User: The target is DNA primase from an unclassified Candidatus Hydrogenedentes.

Target sequence: MIAPKKRRPNGRHQNRLTSNSLPQRVLNVKTSLPAILFYVEELPGMVLRRESGWHDGGLCPFHDDQHAGSFKINLDTGAFRCFSCGAAGGDIIAFYRLRYCTDFMTALSDLEGRAGIWR

Starting minibinder: QLSKKEEAKEMIRDYIKYKRKKDGPKSAKEILEENREMLDEAAEEFGDPEAFLEAMEEVVEED

All structures and binding effects here are model predictions, not experimental findings.

If we introduce Y18R in the first trial, should we expect the binder to improve?

Model: No, expect a steep decline. The binder's Tyr18 hydrogen-bonds to the target's Asp65 and Ser84 and rests against His67, Gly69 and Ser70. Arginine yields no reliable pose, suggesting that a flexible, charged chain cannot replace the ring in these loops.

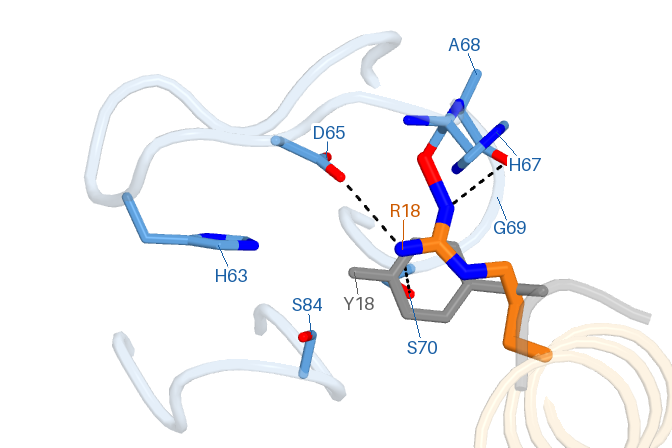
Y18R near the target's Asp65, His67 and Ser84, with the old side chain gray, the new one orange and target residues blue. These views use one predicted model apiece and draw its polar contacts as dashes; some don't hold up in repeat predictions, and the text doesn't count them.

User: Would E10D be a step backward?

Model: Yes, predicted binding worsens. Both Glu10 and its replacement form a salt bridge with the target's Arg50. The shorter aspartate may reach it less comfortably, but the contacts alone don't explain the loss.

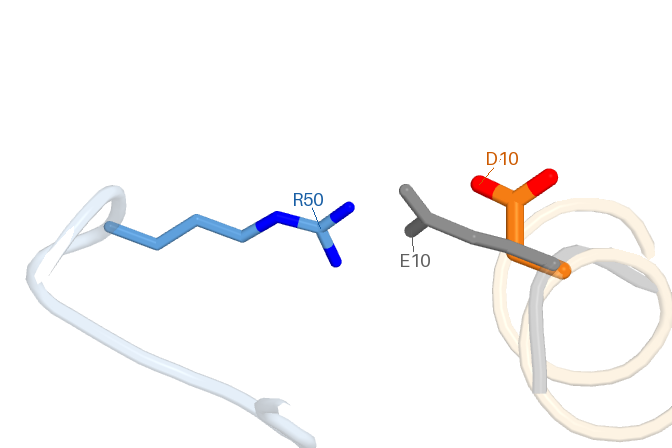
E10D beside the target's Arg50.

User: Does Y18W strengthen the binder's hold?

Model: No, predicted binding gets much weaker, and the complex becomes uncertain. Tryptophan is aromatic, but it is bulkier and lacks the hydroxyl that tyrosine offers the target's Asp65 and Ser84.

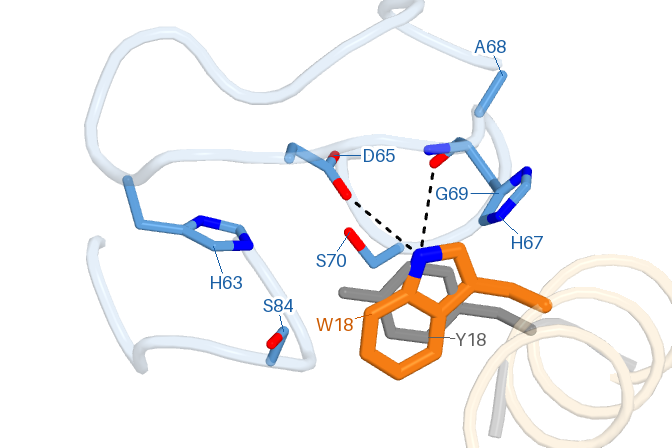
Y18W among the target's Asp65, His67 and Ser84.

User: How does E7Q change binding?

Model: It boosts predicted binding, and this variant becomes the parent, the design that further changes build on. Gln7 keeps the hydrogen bond to the backbone of the target's Trp54 but no longer packs against that residue, while the binder's Leu2 gains contact with the target's Arg50. A neutral amide may be easier than a charge to hold against backbone.

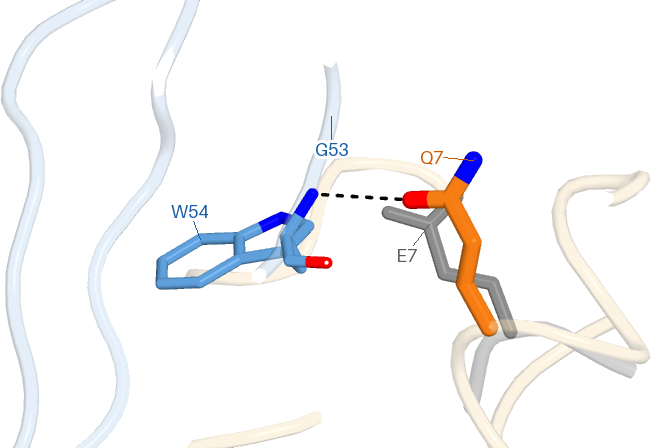
E7Q next to the target's Gly53 and Trp54.

User: Does Y18F strengthen binding?

Model: No, it is predicted to be far weaker. Without the hydroxyl, both hydrogen bonds vanish and the ring touches only the target's Ser84. The binder's Lys21 also loses the target's His67. All three replacements point to a need for tyrosine's ring and hydroxyl together.

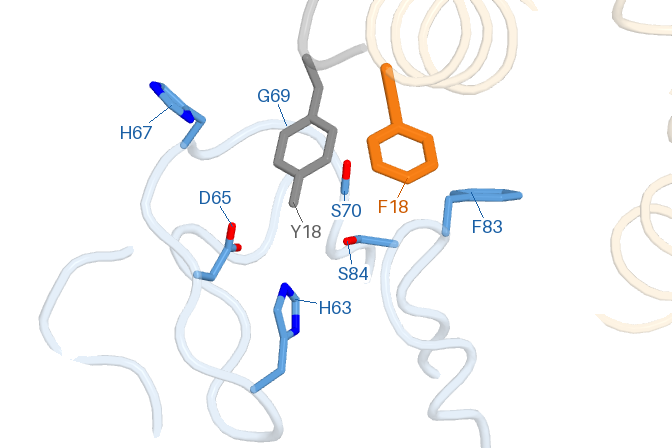
Y18F near the target's Asp65, His67 and Ser84.

User: With Q7S, A42S and E45D together, is binding tighter or looser than the parent's?

Model: Much looser, by prediction, with no dependable pose. In the parent, these positions meet the target's Trp54 backbone, Phe83 and Arg81, respectively. Two side chains get shorter and a hydroxyl arrives at a nonpolar contact, but their effects can't be separated.

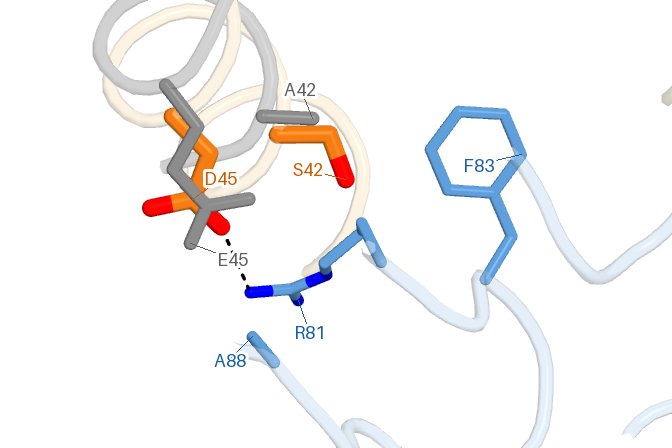
E45D and A42S near the target's Arg81 and Phe83.

User: Should we expect K5L to improve the binder?

Model: Yes, improvement is expected, and Leu5 joins the parent. Neither lysine nor leucine touches the target consistently, so contacts don't explain the gain. Leucine may stabilize the binder's first helix.

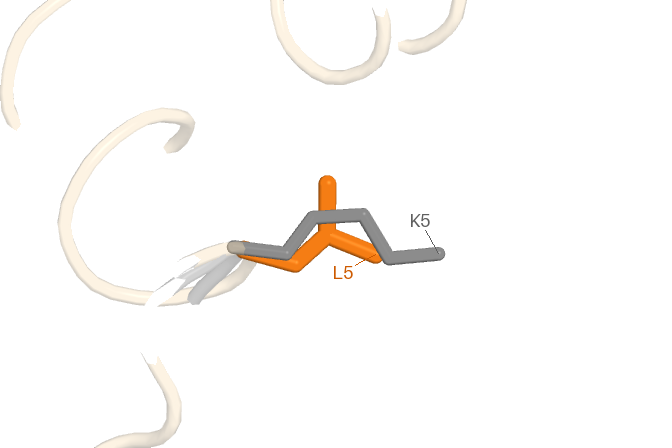
K5L, with no target residue close enough to draw.

User: Would Y15F be a step backward?

Model: No, the prediction is more like standing still, and the parent keeps Tyr15. Either ring packs against the target's Phe83, so this hydroxyl appears dispensable.

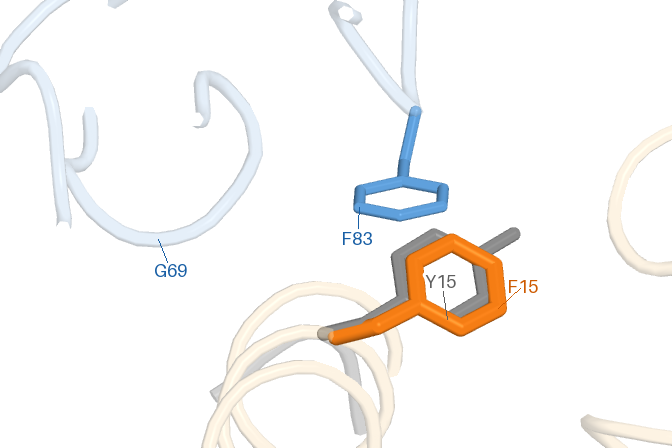
Y15F beside the target's Gly69 and Phe83.

User: Does E45W give the binder a firmer grip?

Model: No, the modelled grip is far weaker. Tryptophan touches the target's Trp54, Ala79, Phe80, Arg81 and Phe83, but gives up the salt bridge to Arg81. The binder's Phe46 also loses its backbone hydrogen bond to Trp54, and Leu2 leaves the target's Arg50. Broader packing apparently doesn't repay those losses.

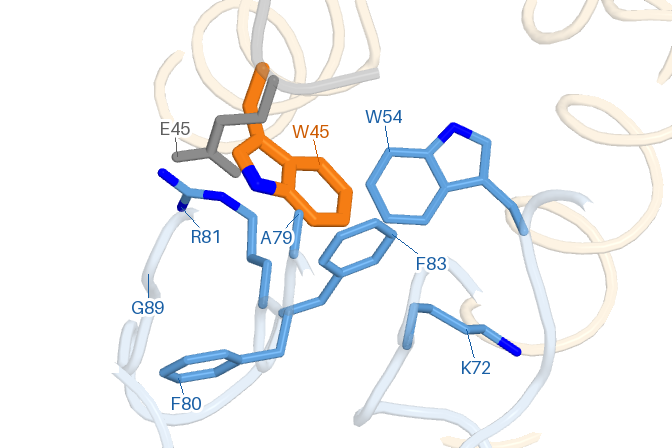
E45W among the target's Trp54, Arg81 and Phe83.

User: What do Y15F, I16V and N35R do together?

Model: They boost predicted binding, and all three enter the parent. Phe15 still lies against the target's Phe83, and position 16 stays off the interface. Asn35 had no lasting contact, whereas Arg35 hydrogen-bonds to the backbone of the target's Phe83 and Ser84 and packs on Ser84. The binder's Met38 also reaches the target's Arg81. Since Y15F alone makes little difference, Arg35 is a plausible contributor, though no trial isolates it.

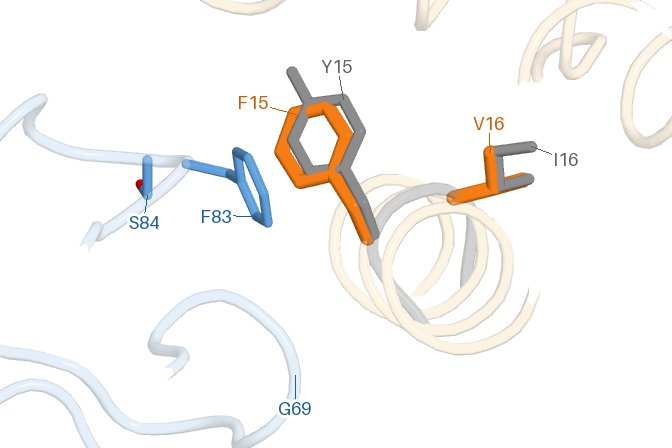
Y15F and I16V near the target's Phe83 and Ser84.

User: Does K4P strengthen binding?

Model: No, predicted binding stays about the same, so Lys4 remains. Neither residue engages the target steadily, and proline is often tolerated near the start of a helix.

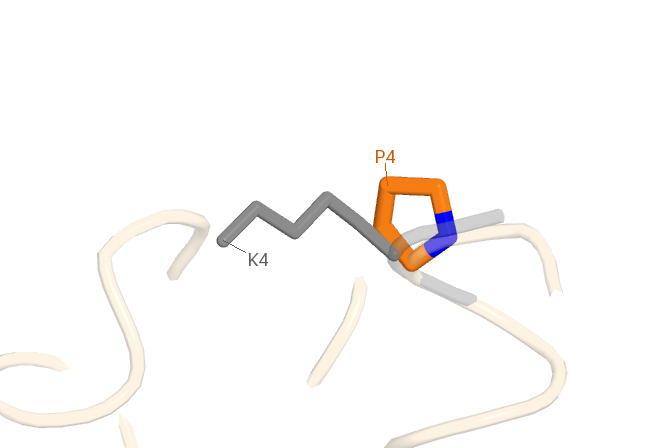
K4P, with no target residue within drawing range.

User: Does a variant with Q1N, F15M and F46I bind more tightly or more loosely?

Model: Far more loosely, the model predicts. Asn1 turns a glancing contact with the target's Ser52 into a hydrogen bond, while Met15 and Ile46 still meet the target's Phe83 and Trp54, respectively. The binder's Met38 loses the target's Arg81. Giving up two aromatic rings may spoil the fit, but no single change can be blamed.

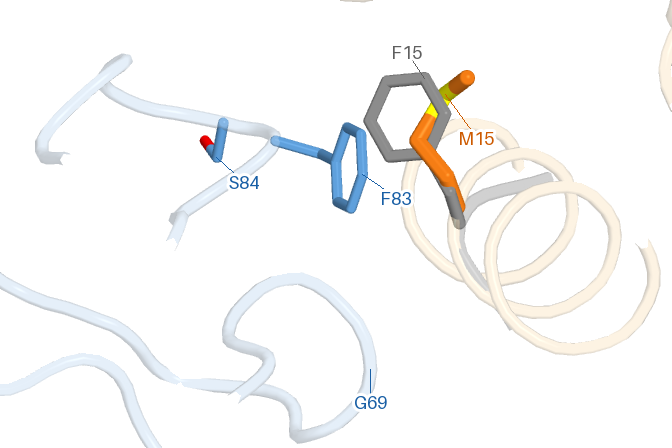
F15M near the target's Phe83 and Ser84.

User: If we introduce F15R, should we expect an improvement?

Model: No, expect a large decline, with no trustworthy pose. Arginine probably puts a charge where the target's Phe83 is better served by the ring of phenylalanine or tyrosine.

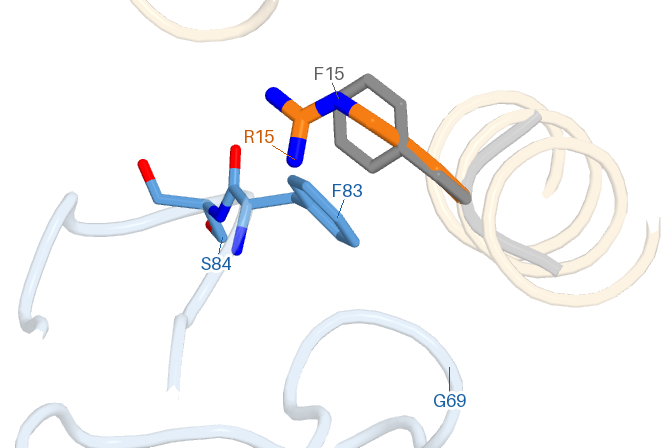
F15R laid onto the parent's pose, near the target's Phe83 and Ser84.

User: Would D14N set the binder back?

Model: Yes, predicted binding worsens sharply, and the binder's placement becomes uncertain. Asp14 packs against the target's Gly69 and Lys72 and forms a salt bridge with Lys72, despite lying near the target's negative Asp56. Asparagine keeps the size but drops the charge, suggesting that the salt bridge outweighs the repulsion.

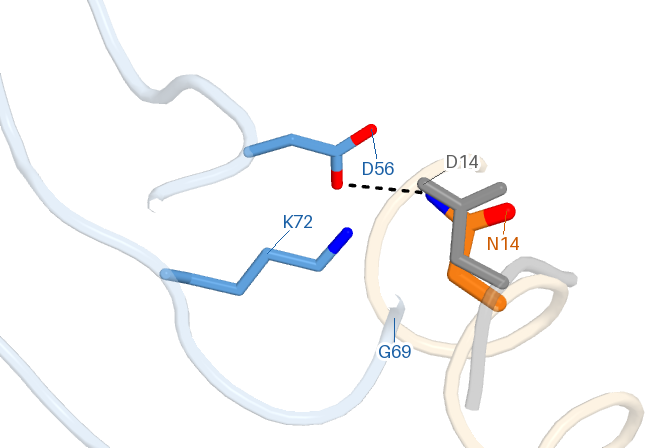
D14N beside the target's Asp56, Gly69 and Lys72.

User: Do D14Y, E41A and F52L strengthen the hold?

Model: No, it is predicted to be much weaker, and no convincing pose emerges. The changes remove the acids that pair with the target's Lys72 and Arg81, plus a third-helix ring that touches its Phe83. Losing Asp14 might suffice, given D14N, but this trial can't apportion the damage.

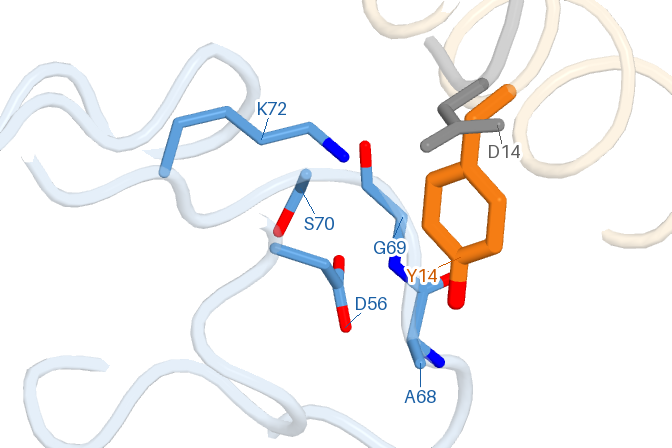
D14Y laid onto the parent's pose, near the target's Asp56, Gly69 and Lys72.

User: How does K9M affect binding?

Model: It leaves predicted binding essentially as is, and the parent keeps Lys9. Neither side chain makes a persistent contact with the target.

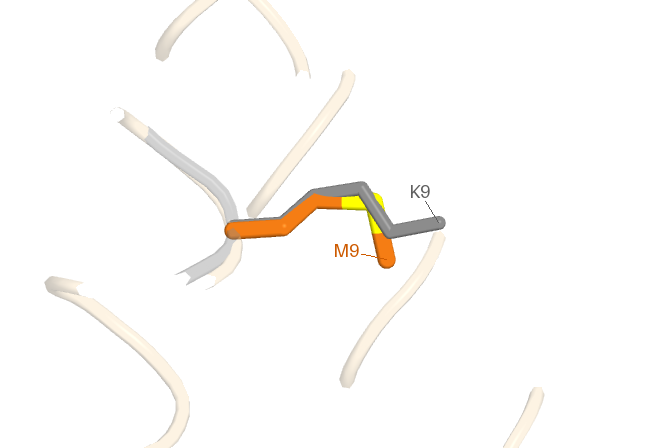
K9M, with no target residue near enough to show.

User: Do Q1N, E10L and E41D strengthen binding?

Model: No, predicted binding gets weaker. Position 1 only grazes the target's Ser52 either way, while Leu10 and Asp41 merely brush its Arg50 and Arg81, where the glutamates formed salt bridges. The binder's Tyr18 also loses a hydrogen bond it makes to the target's His63 in the parent, and Leu39 leaves the target's Phe83. The lost salt bridges are plausible causes, though neither is isolated.

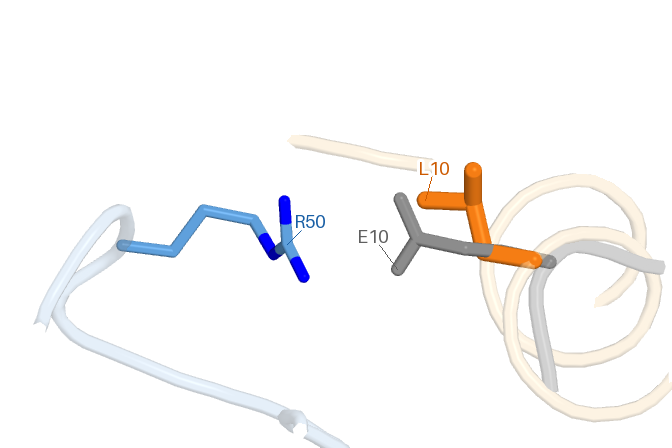
E10L beside the target's Arg50.

User: Is the F46H variant tighter or looser than the parent?

Model: Much looser, according to the prediction. Both rings pack against the target's Trp54, so the contacts don't explain it. The smaller, more polar histidine is probably a poorer partner for tryptophan.

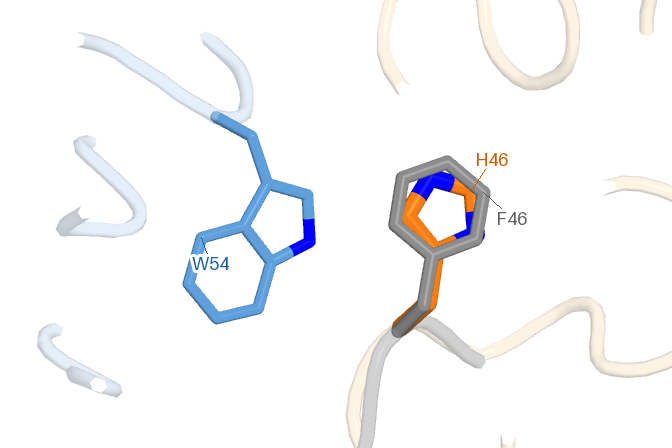
F46H against the target's Trp54.

User: Should we expect L39M, E41R and F52M to improve the binder?

Model: No, expect a severe decline, with the pose left in doubt. The parent's Leu39 and Phe52 both touch the target's Phe83, and its Glu41 pairs with the target's Arg81. Charge repulsion from Arg41 and looser methionine packing could each contribute.

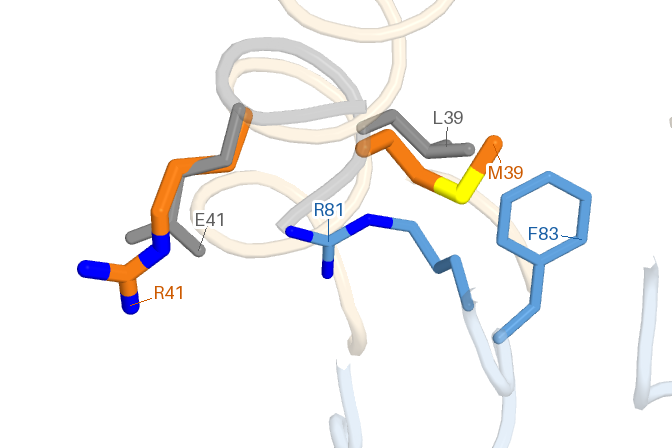
E41R and L39M near the target's Arg81 and Phe83.

User: Which design is best overall, and what does this target want from a binder?

Model: The best carries K5L, E7Q, Y15F, I16V and N35R. It is predicted to bind far better than the starting design, with a confidently modelled interface.

Final sequence: QLSKLEQAKEMIRDFVKYKRKKDGPKSAKEILEERREMLDEAAEEFGDPEAFLEAMEEVVEED

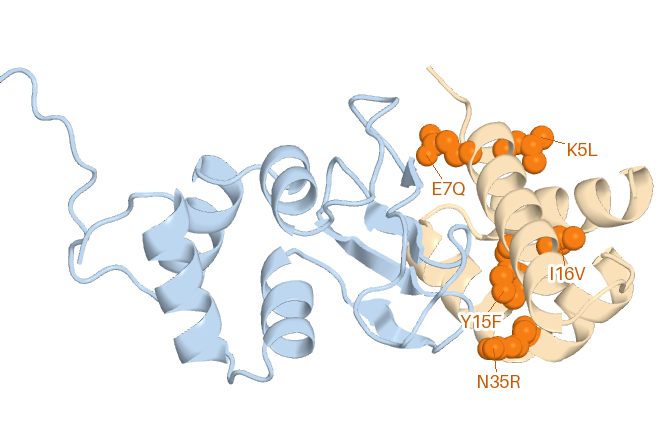
The final complex, with the target pale blue, the binder pale orange and side chains that differ from the start as orange spheres.

The predictions favor a nonpolar cluster around two aromatic residues of the target. The binder's Met11, Phe15, Met38, Leu39, Ala42 and Phe52 surround Phe83, while Met11 and Phe46 meet Trp54. Position 15 accepts phenylalanine or tyrosine, and position 46 does best with phenylalanine. Position 18 needs tyrosine, whose hydroxyl can bond to the target's His63, Asp65 and Ser84.

They also favor acids facing the target's positive charges: Asp14 for Lys72, Glu10 for Arg50, and Glu41 and Glu45 for Arg81, although Glu41 is only ever changed in combination. Glutamine at position 7 suits the Trp54 backbone, leucine helps at position 5 without a steady contact, and Arg35 adds backbone hydrogen bonds as part of a favorable combination.

The changes to avoid, on these predictions, are replacing Tyr18, neutralizing Asp14, shortening Glu10, trading Glu45 for bulk, and putting charged or polar side chains in place of the rings at positions 15 and 46.